The starting design is a 64-residue helical minibinder against the GrdX protein from Synergistota. Its first helix lies along a target helix that mixes hydrophobic and acidic side chains, while its third helix reaches a neighboring target loop. All structures and binding effects here are computed predictions, and none is a laboratory measurement.

Target sequence: MSCRRLLVTNNPLLRNTIPSCDFVDGNSLSVLLRSRDFVHMGWVLLSHPLYGNLRPHQHPYRSVLLERPAGEPRPPLDLQSLEYVENALGVYSAEKERILSDKGMPGTVRDDYAFIDAELMKESLSRYGLWPRESLKTDH

Starting binder: SGRRAALRAIVQDSMRLSRDDNVSDGELERFLRQFEAVKVEYPSVAPLLQNMGDYNEAAVLAAR

Computed backbone of the complex, before any changes:
Amino acid sequence: MSCRRLLVTNNPLLRNTIPSCDFVDGNSLSVLLRSRDFVHMGWVLLSHPLYGNLRPHQHPYRSVLLERPAGEPRPPLDLQSLEYVENALGVYSAEKERILSDKGMPGTVRDDYAFIDAELMKESLSRYGLWPRESLKTDH
Amino acid sequence: SGRRAALRAIVQDSMRLSRDDNVSDGELERFLRQFEAVKVEYPSVAPLLQNMGDYNEAAVLAAR
């Protein structure tokens, strides 16, 4: 029995790397809000939404791994996932005016932040089968 | 590239150290020195790198 797995992210490097991706054109708060929508639809967190222990003003990208149990037409709300995502939203909402944005960043700076975020996520994405082998493009 | 390799290495070391309950003072000092060198070379992301170094130092000390 297989599950559907999804990355919710605003990181453009991960969008270009991870096929199963729900890209959010917004800041990290927007990513967390979108992730909460998925949790309410029965998706379960596979990763802590605040991993890396970075504050909202220290990085522009946030990435959330989700899984939907197969064979369940209406999966129940996972209360632990909701608790984690609501806690993360609380952190980001309290510092809403200080959330770092990639708008206006020089391209090299933005690319460095995107790379570091992708490296932080790489182990989790690989564990759950979302990271392509060596980032190769294949048709198989 | 050497830039990407350096950034990858420091992120991987940071993640390894955050999971290790038995990091010696020497290992921590070498990591923090390496982190400072990468911050100086790549100042564009220094705030993020500083936070990662501070978190790892705090986590290592707390595990003791």
């Amino acid at each position: 029995m297989s599950c559907r797995r999804l990355l919710v992210t605003n990181n453009p490097l991960l969008r270009n790397t991870i096929p199963s991706c729900d890209f959010v054109d917004g800041n990290s708060l927007s990513v967390l809000l979108r992730s909460r929508d998925f949790v309410h639809m029965g998706w379960v967190l596979l990763s802590h939404p605040l991993y890396g222990n970075l504050r909202p003003h220290q990085h522009p990208y946030r990435s959330v791994l989700l899984e939907r149990p197969a064979g369940e037409p209406r999966p129940p709300l996972d209360l632990q996932s909701l608790e984690y995502v609501e806690n993360a939203l609380g952190v980001y909402s309290a510092e809403k005016e200080r959330i770092l944005s990639d708008k206006g960043m020089p391209g090299t700076v933005r690319d460095d932040y995107a790379f570091i975020d992708a490296e932080l996520m790489k182990e989790s994405l690989s564990r759950y089968g979302l990271w392509p082998r060596e980032s190769l493009k294949t048709d198989h | 590239s050497g830039r990407r390799a350096a950034l990858r290495a420091i992120v991987q070391d940071s993640m390894r150290l955050s999971r290790d309950d038995n990091v010696s003072d020497g290992e921590l000092e070498r990591f923090l020195r390496q982190f400072e060198a990468v911050k100086v070379e790549y100042p564009s992301v220094a705030p993020l790198l500083q936070n990662m170094g501070d978190y790892n130092e705090a986590a290592v000390l707390a595990a003791r």

The binder's Leu7, Val11, Met15, Val45 and Leu48 cover a surface that includes the target's Leu54, Tyr113, Phe115, Ile116 and Leu120. Alongside them, binder arginines form salt bridges with the target's Asp112, Glu119 and Glu123. Each candidate makes one mutation in the best design so far and is compared with it. Only improvements are carried forward.

## Candidate 1: p.Met52Phe

What happens when Met52, in the binder's third helix, becomes phenylalanine?

Result: Predicted binding is essentially unchanged. Methionine only grazes the target's Leu54, whereas the ring reaches its Ile116 and Leu120. Elsewhere, binder Val45 loses contact with target Tyr113, and binder Tyr55 loses its hydrogen bond to target Asn53, so the changes may cancel.

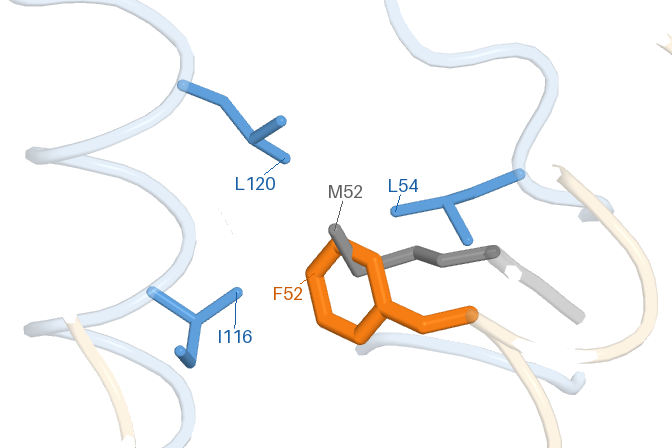
The p.Met52Phe site, with the old side chain in gray, the new one in orange and target Leu54, Ile116 and Leu120 in blue. Only one of the repeated predictions is pictured each time, with dashes for its possible hydrogen bonds; the description keeps to bonds found in a majority of the models.

## Candidate 2: p.Arg4Phe

Can phenylalanine replace Arg4, in the loop before the binder's first helix?

Result: The model sees about the same chance of binding. Arginine's salt bridge with target Asp112 and hydrogen bond to the target's Asp111 backbone disappear. The ring rests against target Asp112 and Phe115, and binder Leu7 now reaches target Ile116, which may compensate.

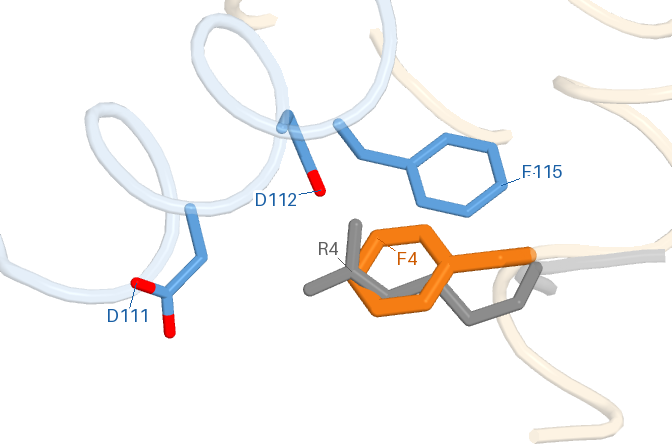
The p.Arg4Phe site with target Asp111, Asp112 and Phe115.

## Candidate 3: p.Leu7Ala

What does shortening Leu7 to alanine do in the binder's first helix?

Result: It brings a predicted loss. Leucine sits against the target's Asp112 and Phe115, and a methyl group probably cannot fill the same space. The mutant has no reliably modelled position on the target, so its contacts are unknown.

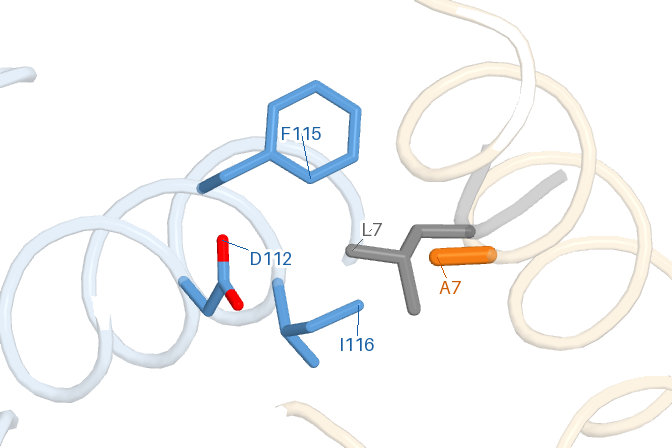
The p.Leu7Ala site with target Asp112, Phe115 and Ile116.

## Candidate 4: p.Arg8Tyr

How does tyrosine fare in place of Arg8, next along the binder's helix?

Result: The candidate is less likely to bind, by the model. Arginine lies against target Phe115 and forms a salt bridge with target Glu119, despite the like charge of target Lys122 nearby. No dependable structure emerges with tyrosine, but losing that bridge is a plausible cost.

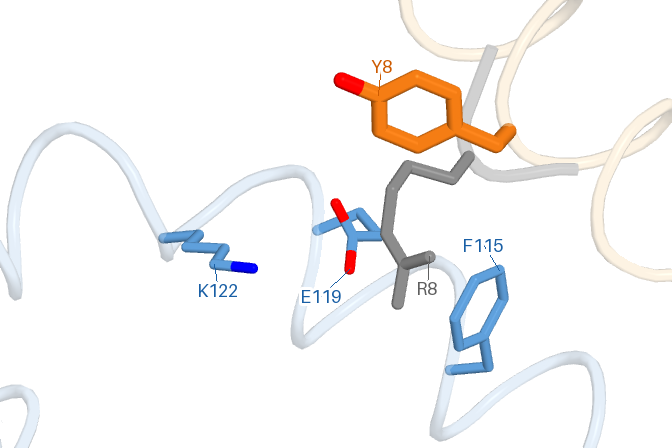
The p.Arg8Tyr site with target Phe115, Glu119 and Lys122.

## Candidate 5: p.Leu7Pro

What if the binder's Leu7 becomes proline?

Result: The predicted loss is large, and the model cannot place the binder with confidence. Proline lacks the backbone NH that a helix uses for hydrogen bonding. It may therefore distort the first helix as well as giving up leucine's fit against target Asp112 and Phe115.

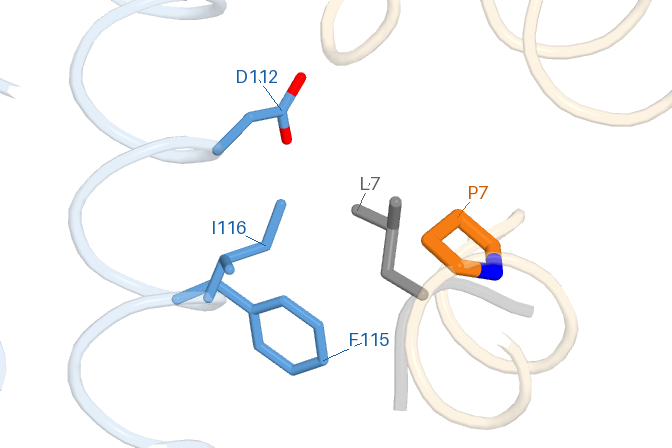
The p.Leu7Pro site with target Asp112, Phe115 and Ile116.

## Candidate 6: p.Val11Gln

Does glutamine suit the place of Val11, a turn further along the binder's first helix?

Result: The model predicts a loss. Valine nestles among the target's Ile116, Glu119 and Leu120. The mutant's arrangement is uncertain, but a longer, polar side chain probably matches the two hydrophobic neighbors poorly.

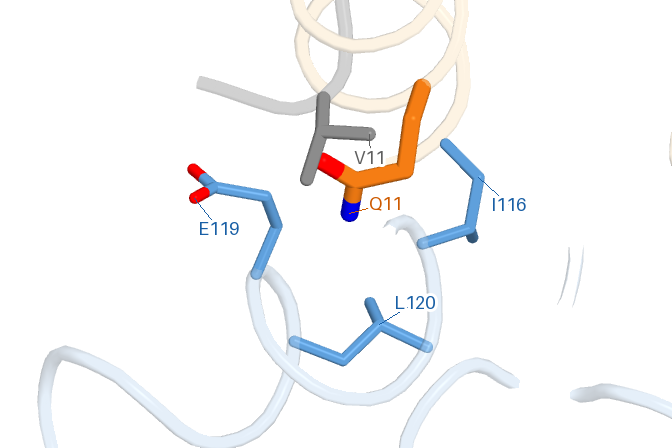
The p.Val11Gln site with target Ile116, Glu119 and Leu120.

## Candidate 7: p.Val11Asn

What about the shorter amide, asparagine, for the binder's Val11?

Result: This too is a predicted loss, with no trustworthy picture of the complex. Asparagine is closer to valine in size, which suggests that polarity is the trouble. Burying an amide beside target Ile116 and Leu120 would cost it hydrogen bonds to water.

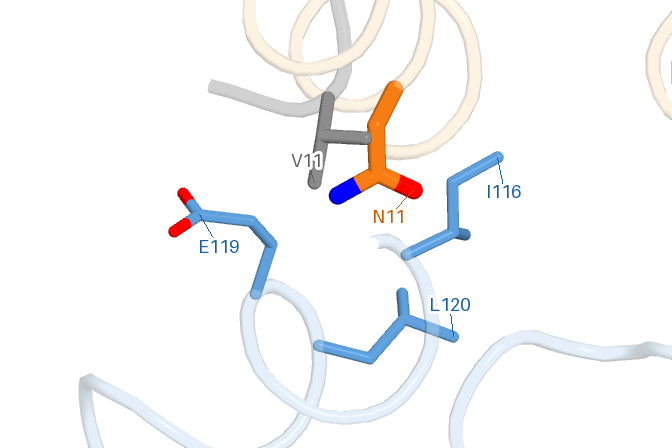
The p.Val11Asn site with target Ile116, Glu119 and Leu120.

## Candidate 8: p.Phe35Thr

What follows from changing Phe35, in the binder's second helix, to threonine?

Result: This is a predicted gain, and Thr35 is carried forward. Neither residue makes steady contact with the target, so direct contacts do not explain it. An effect on how the binder's own helices settle is one possibility.

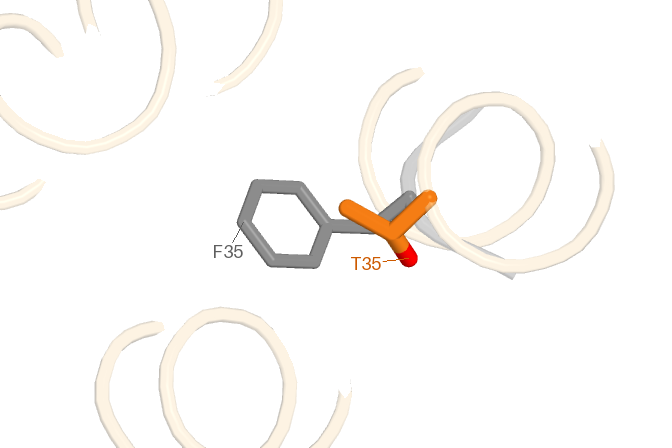
The p.Phe35Thr site, with no target residue close enough to draw.

## Candidate 9: p.Val11Glu

With Thr35 in place, how does the binder respond to glutamate instead of Val11?

Result: By the model, it is far less likely to bind. No clear binding arrangement emerges, but glutamate would put a charge beside the target's hydrophobic Ile116 and Leu120, and could repel its Glu119. That may be why it costs more than either neutral amide.

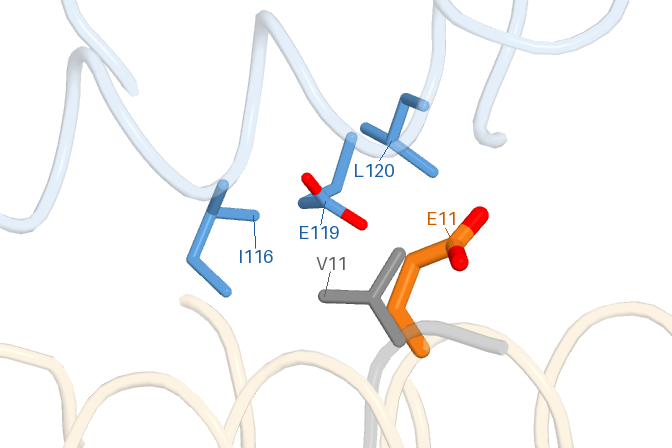
The p.Val11Glu site with target Ile116, Glu119 and Leu120.

## Candidate 10: p.Arg8Ile

Can the branched, nonpolar isoleucine take over from the binder's Arg8?

Result: A predicted loss follows. Isoleucine still touches target Phe115 and Glu119 but cannot form the salt bridge, and binder Leu7 loses its contact with Phe115. Removing the like charge near target Lys122 apparently does not make up for this.

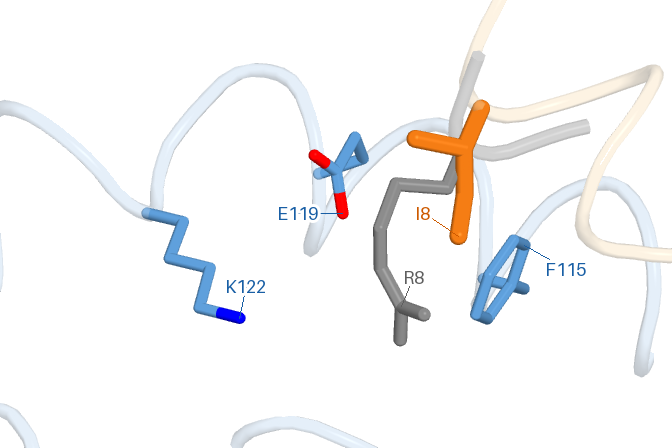
The p.Arg8Ile site with target Phe115, Glu119 and Lys122.

## Candidate 11: p.Asn51Thr

What does threonine do in place of Asn51, in the binder's third helix?

Result: Predicted binding stays about level, so Asn51 remains. Both residues lie against the target loop at Leu54 and Gln58, and both hydrogen-bond to Gln58. Either small polar side chain seems able to do this job.

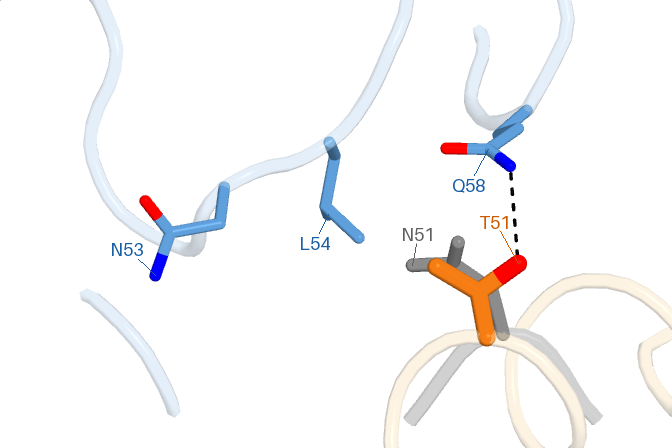
The p.Asn51Thr site with target Asn53, Leu54 and Gln58.

## Candidate 12: p.Leu48Arg

What if Leu48, also in the binder's third helix, becomes arginine?

Result: Binding becomes less likely, by the model. Arginine meets the same target residues as leucine, namely Leu54, Tyr113 and Ile116, but binder Tyr55 loses its hydrogen bond to target Asn53. A charged group is probably costly in this largely hydrophobic site, even when it reaches the same neighbors.

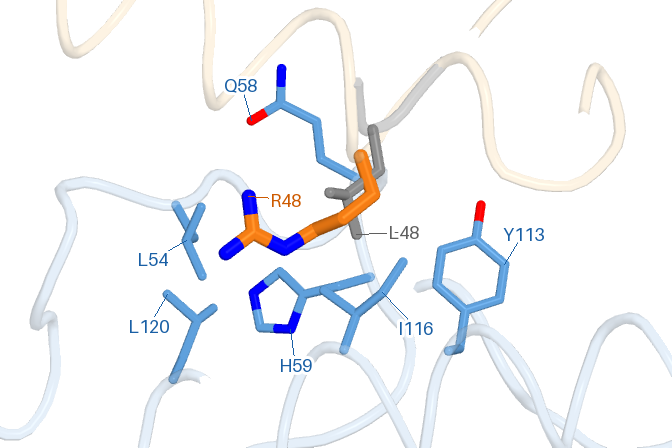
The p.Leu48Arg site with target residues including Leu54, Tyr113 and Ile116.

## Candidate 13: p.Met15Phe

How does phenylalanine compare with Met15 in the binder's first helix?

Result: It gives a large predicted loss. Both side chains touch target Leu120, but with the ring present, binder Val11 no longer meets target Ile116. The rigid ring may prop the helices apart where flexible methionine fits, though the contact change is modest for so large an effect.

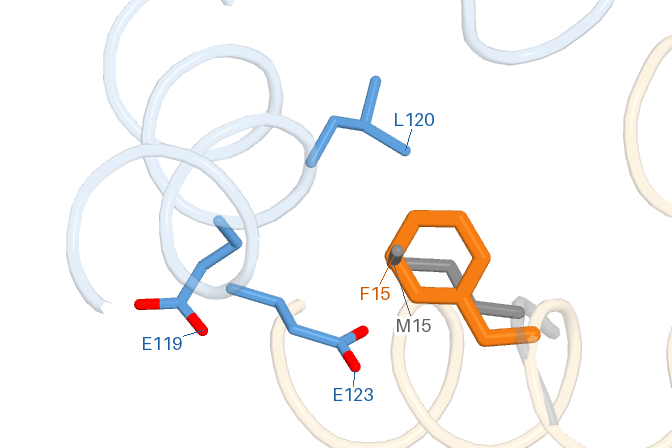
The p.Met15Phe site with target Glu119, Leu120 and Glu123.

## Candidate 14: p.Arg4His

Does histidine suit the binder's loop in place of Arg4?

Result: The candidate is more likely to bind, by the model, and His4 is kept. In the design carrying Thr35, Arg4 only leans on target Phe115, without the polar contacts it makes in the starting design. Histidine keeps that contact and adds a hydrogen bond to target Asp112, a likely source of the gain.

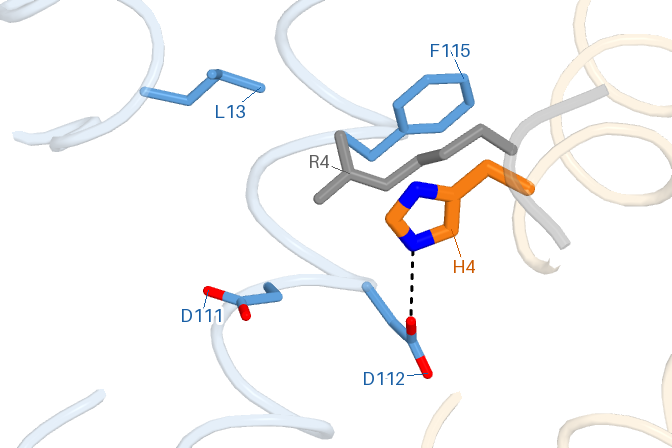
The p.Arg4His site with target residues including Asp111, Asp112 and Phe115.

## Candidate 15: p.Ser44Gly

What happens when Ser44, in the loop before the binder's third helix, becomes glycine?

Result: The model predicts a gain, and Gly44 joins Thr35 and His4. Serine's contact with target Val109 goes, while the hydrogen bond from the binder's backbone to target Tyr113 stays. No new contact accounts for the gain, but glycine's backbone freedom may let the loop sit with less strain.

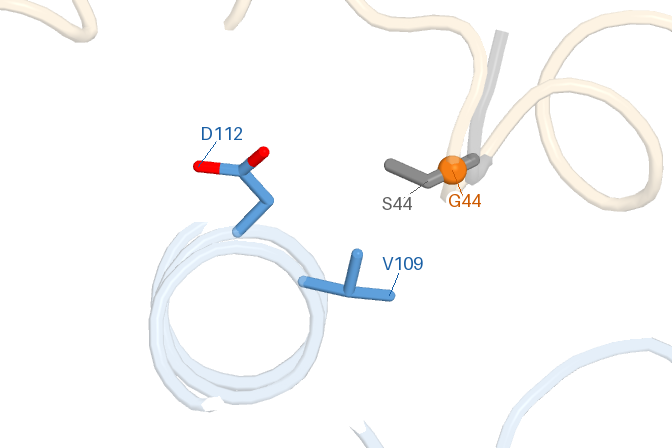
The p.Ser44Gly site with target Val109 and Asp112.

## Candidate 16: p.Arg8Phe

How does a phenylalanine ring fare in place of the binder's Arg8?

Result: The outcome is a predicted loss. The ring keeps contact with target Phe115 and Glu119, and binder Gln12 gains a hydrogen bond to that glutamate, but the salt bridge is gone. Tyrosine, isoleucine and phenylalanine all lack a positive charge, which points to its importance here.

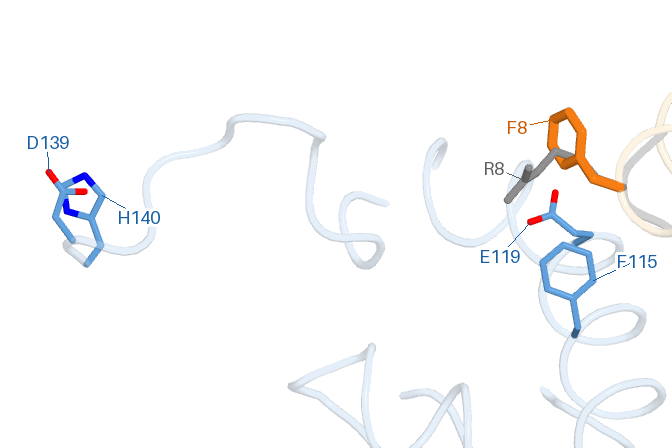
The p.Arg8Phe site with target residues including Phe115 and Glu119.

## Candidate 17: p.His4Arg

Now that the binder carries Gly44, what does returning His4 to arginine do?

Result: The reversal makes binding less likely, by the model, so His4 stays. Arginine retains the contact with target Phe115 but lacks histidine's hydrogen bond to target Asp112. This mirrors candidate 14 and supports the same explanation.

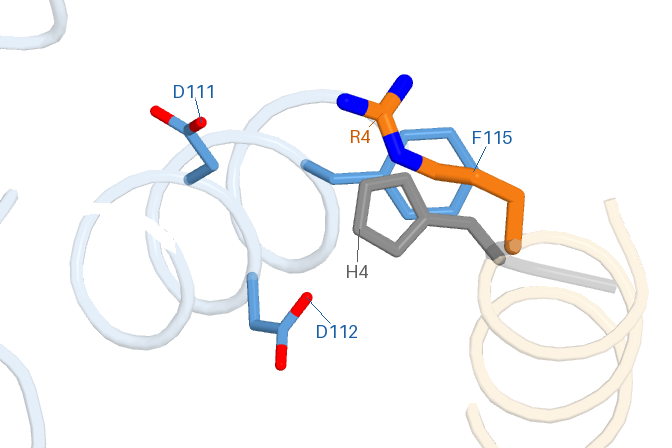
The p.His4Arg site with target Asp111, Asp112 and Phe115.

## Candidate 18: p.Leu48Gly

What happens when Leu48, in the binder's third helix, becomes glycine?

Result: There is a large predicted loss. Leucine's contacts with target Leu54, Tyr113 and Ile116 give way to a backbone-to-backbone hydrogen bond with target Gln58, and the binder shifts. Its Arg3, Val60 and Leu61 now rest against target Asp112, Arg127 and Leu45, respectively. Meanwhile, binder Asn51 stops packing against Gln58, and binder Tyr55 loses its hydrogen bond to target Asn53. Glycine probably removes a hydrophobic anchor and may also loosen the helix.

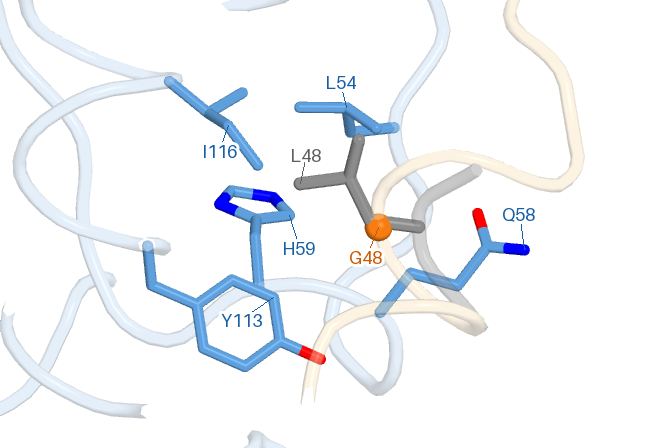
The p.Leu48Gly site with target Leu54, Gln58, His59, Tyr113 and Ile116.

## The best design and what the target wants

The best design overall is candidate 15, which carries p.Arg4His, p.Phe35Thr and p.Ser44Gly. By the model, it is far more likely to bind than the starting design, and its interface is predicted with confidence.

Final binder: SGRHAALRAIVQDSMRLSRDDNVSDGELERFLRQTEAVKVEYPGVAPLLQNMGDYNEAAVLAAR

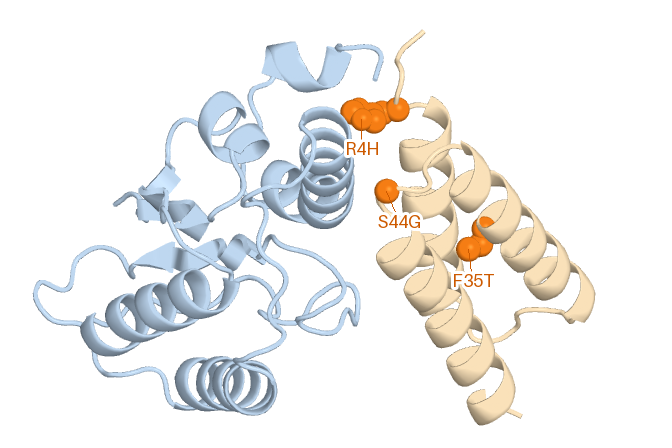
The whole final complex, with the target in pale blue, the binder in pale orange and the side chains that differ from the start as orange spheres.

The predictions favor a hydrophobic center of well-fitted side chains. On the binder's first helix, Leu7, Val11 and Met15 follow the target's Phe115, Ile116 and Leu120. Binder Val45 and Leu48 cover target Tyr113 and Ile116, with Leu48 also reaching target Leu54.

Around that center, they favor partners for the target's acids: a hydrogen-bonding histidine at binder position 4 for Asp112, and a positively charged arginine at position 8 for Glu119. Binder Arg3 and Arg19 add salt bridges to target Asp112 and Glu123, though no candidate tests them. Asparagine and threonine serve about equally at binder position 51. Glycine at 44 and threonine at 35 are also favored, for reasons the contacts leave open.

In the binder, the predictions argue against alanine or proline at 7, uncharged replacements at 8, polar or acidic side chains at 11, a bulky ring at 15, and arginine or glycine at 48.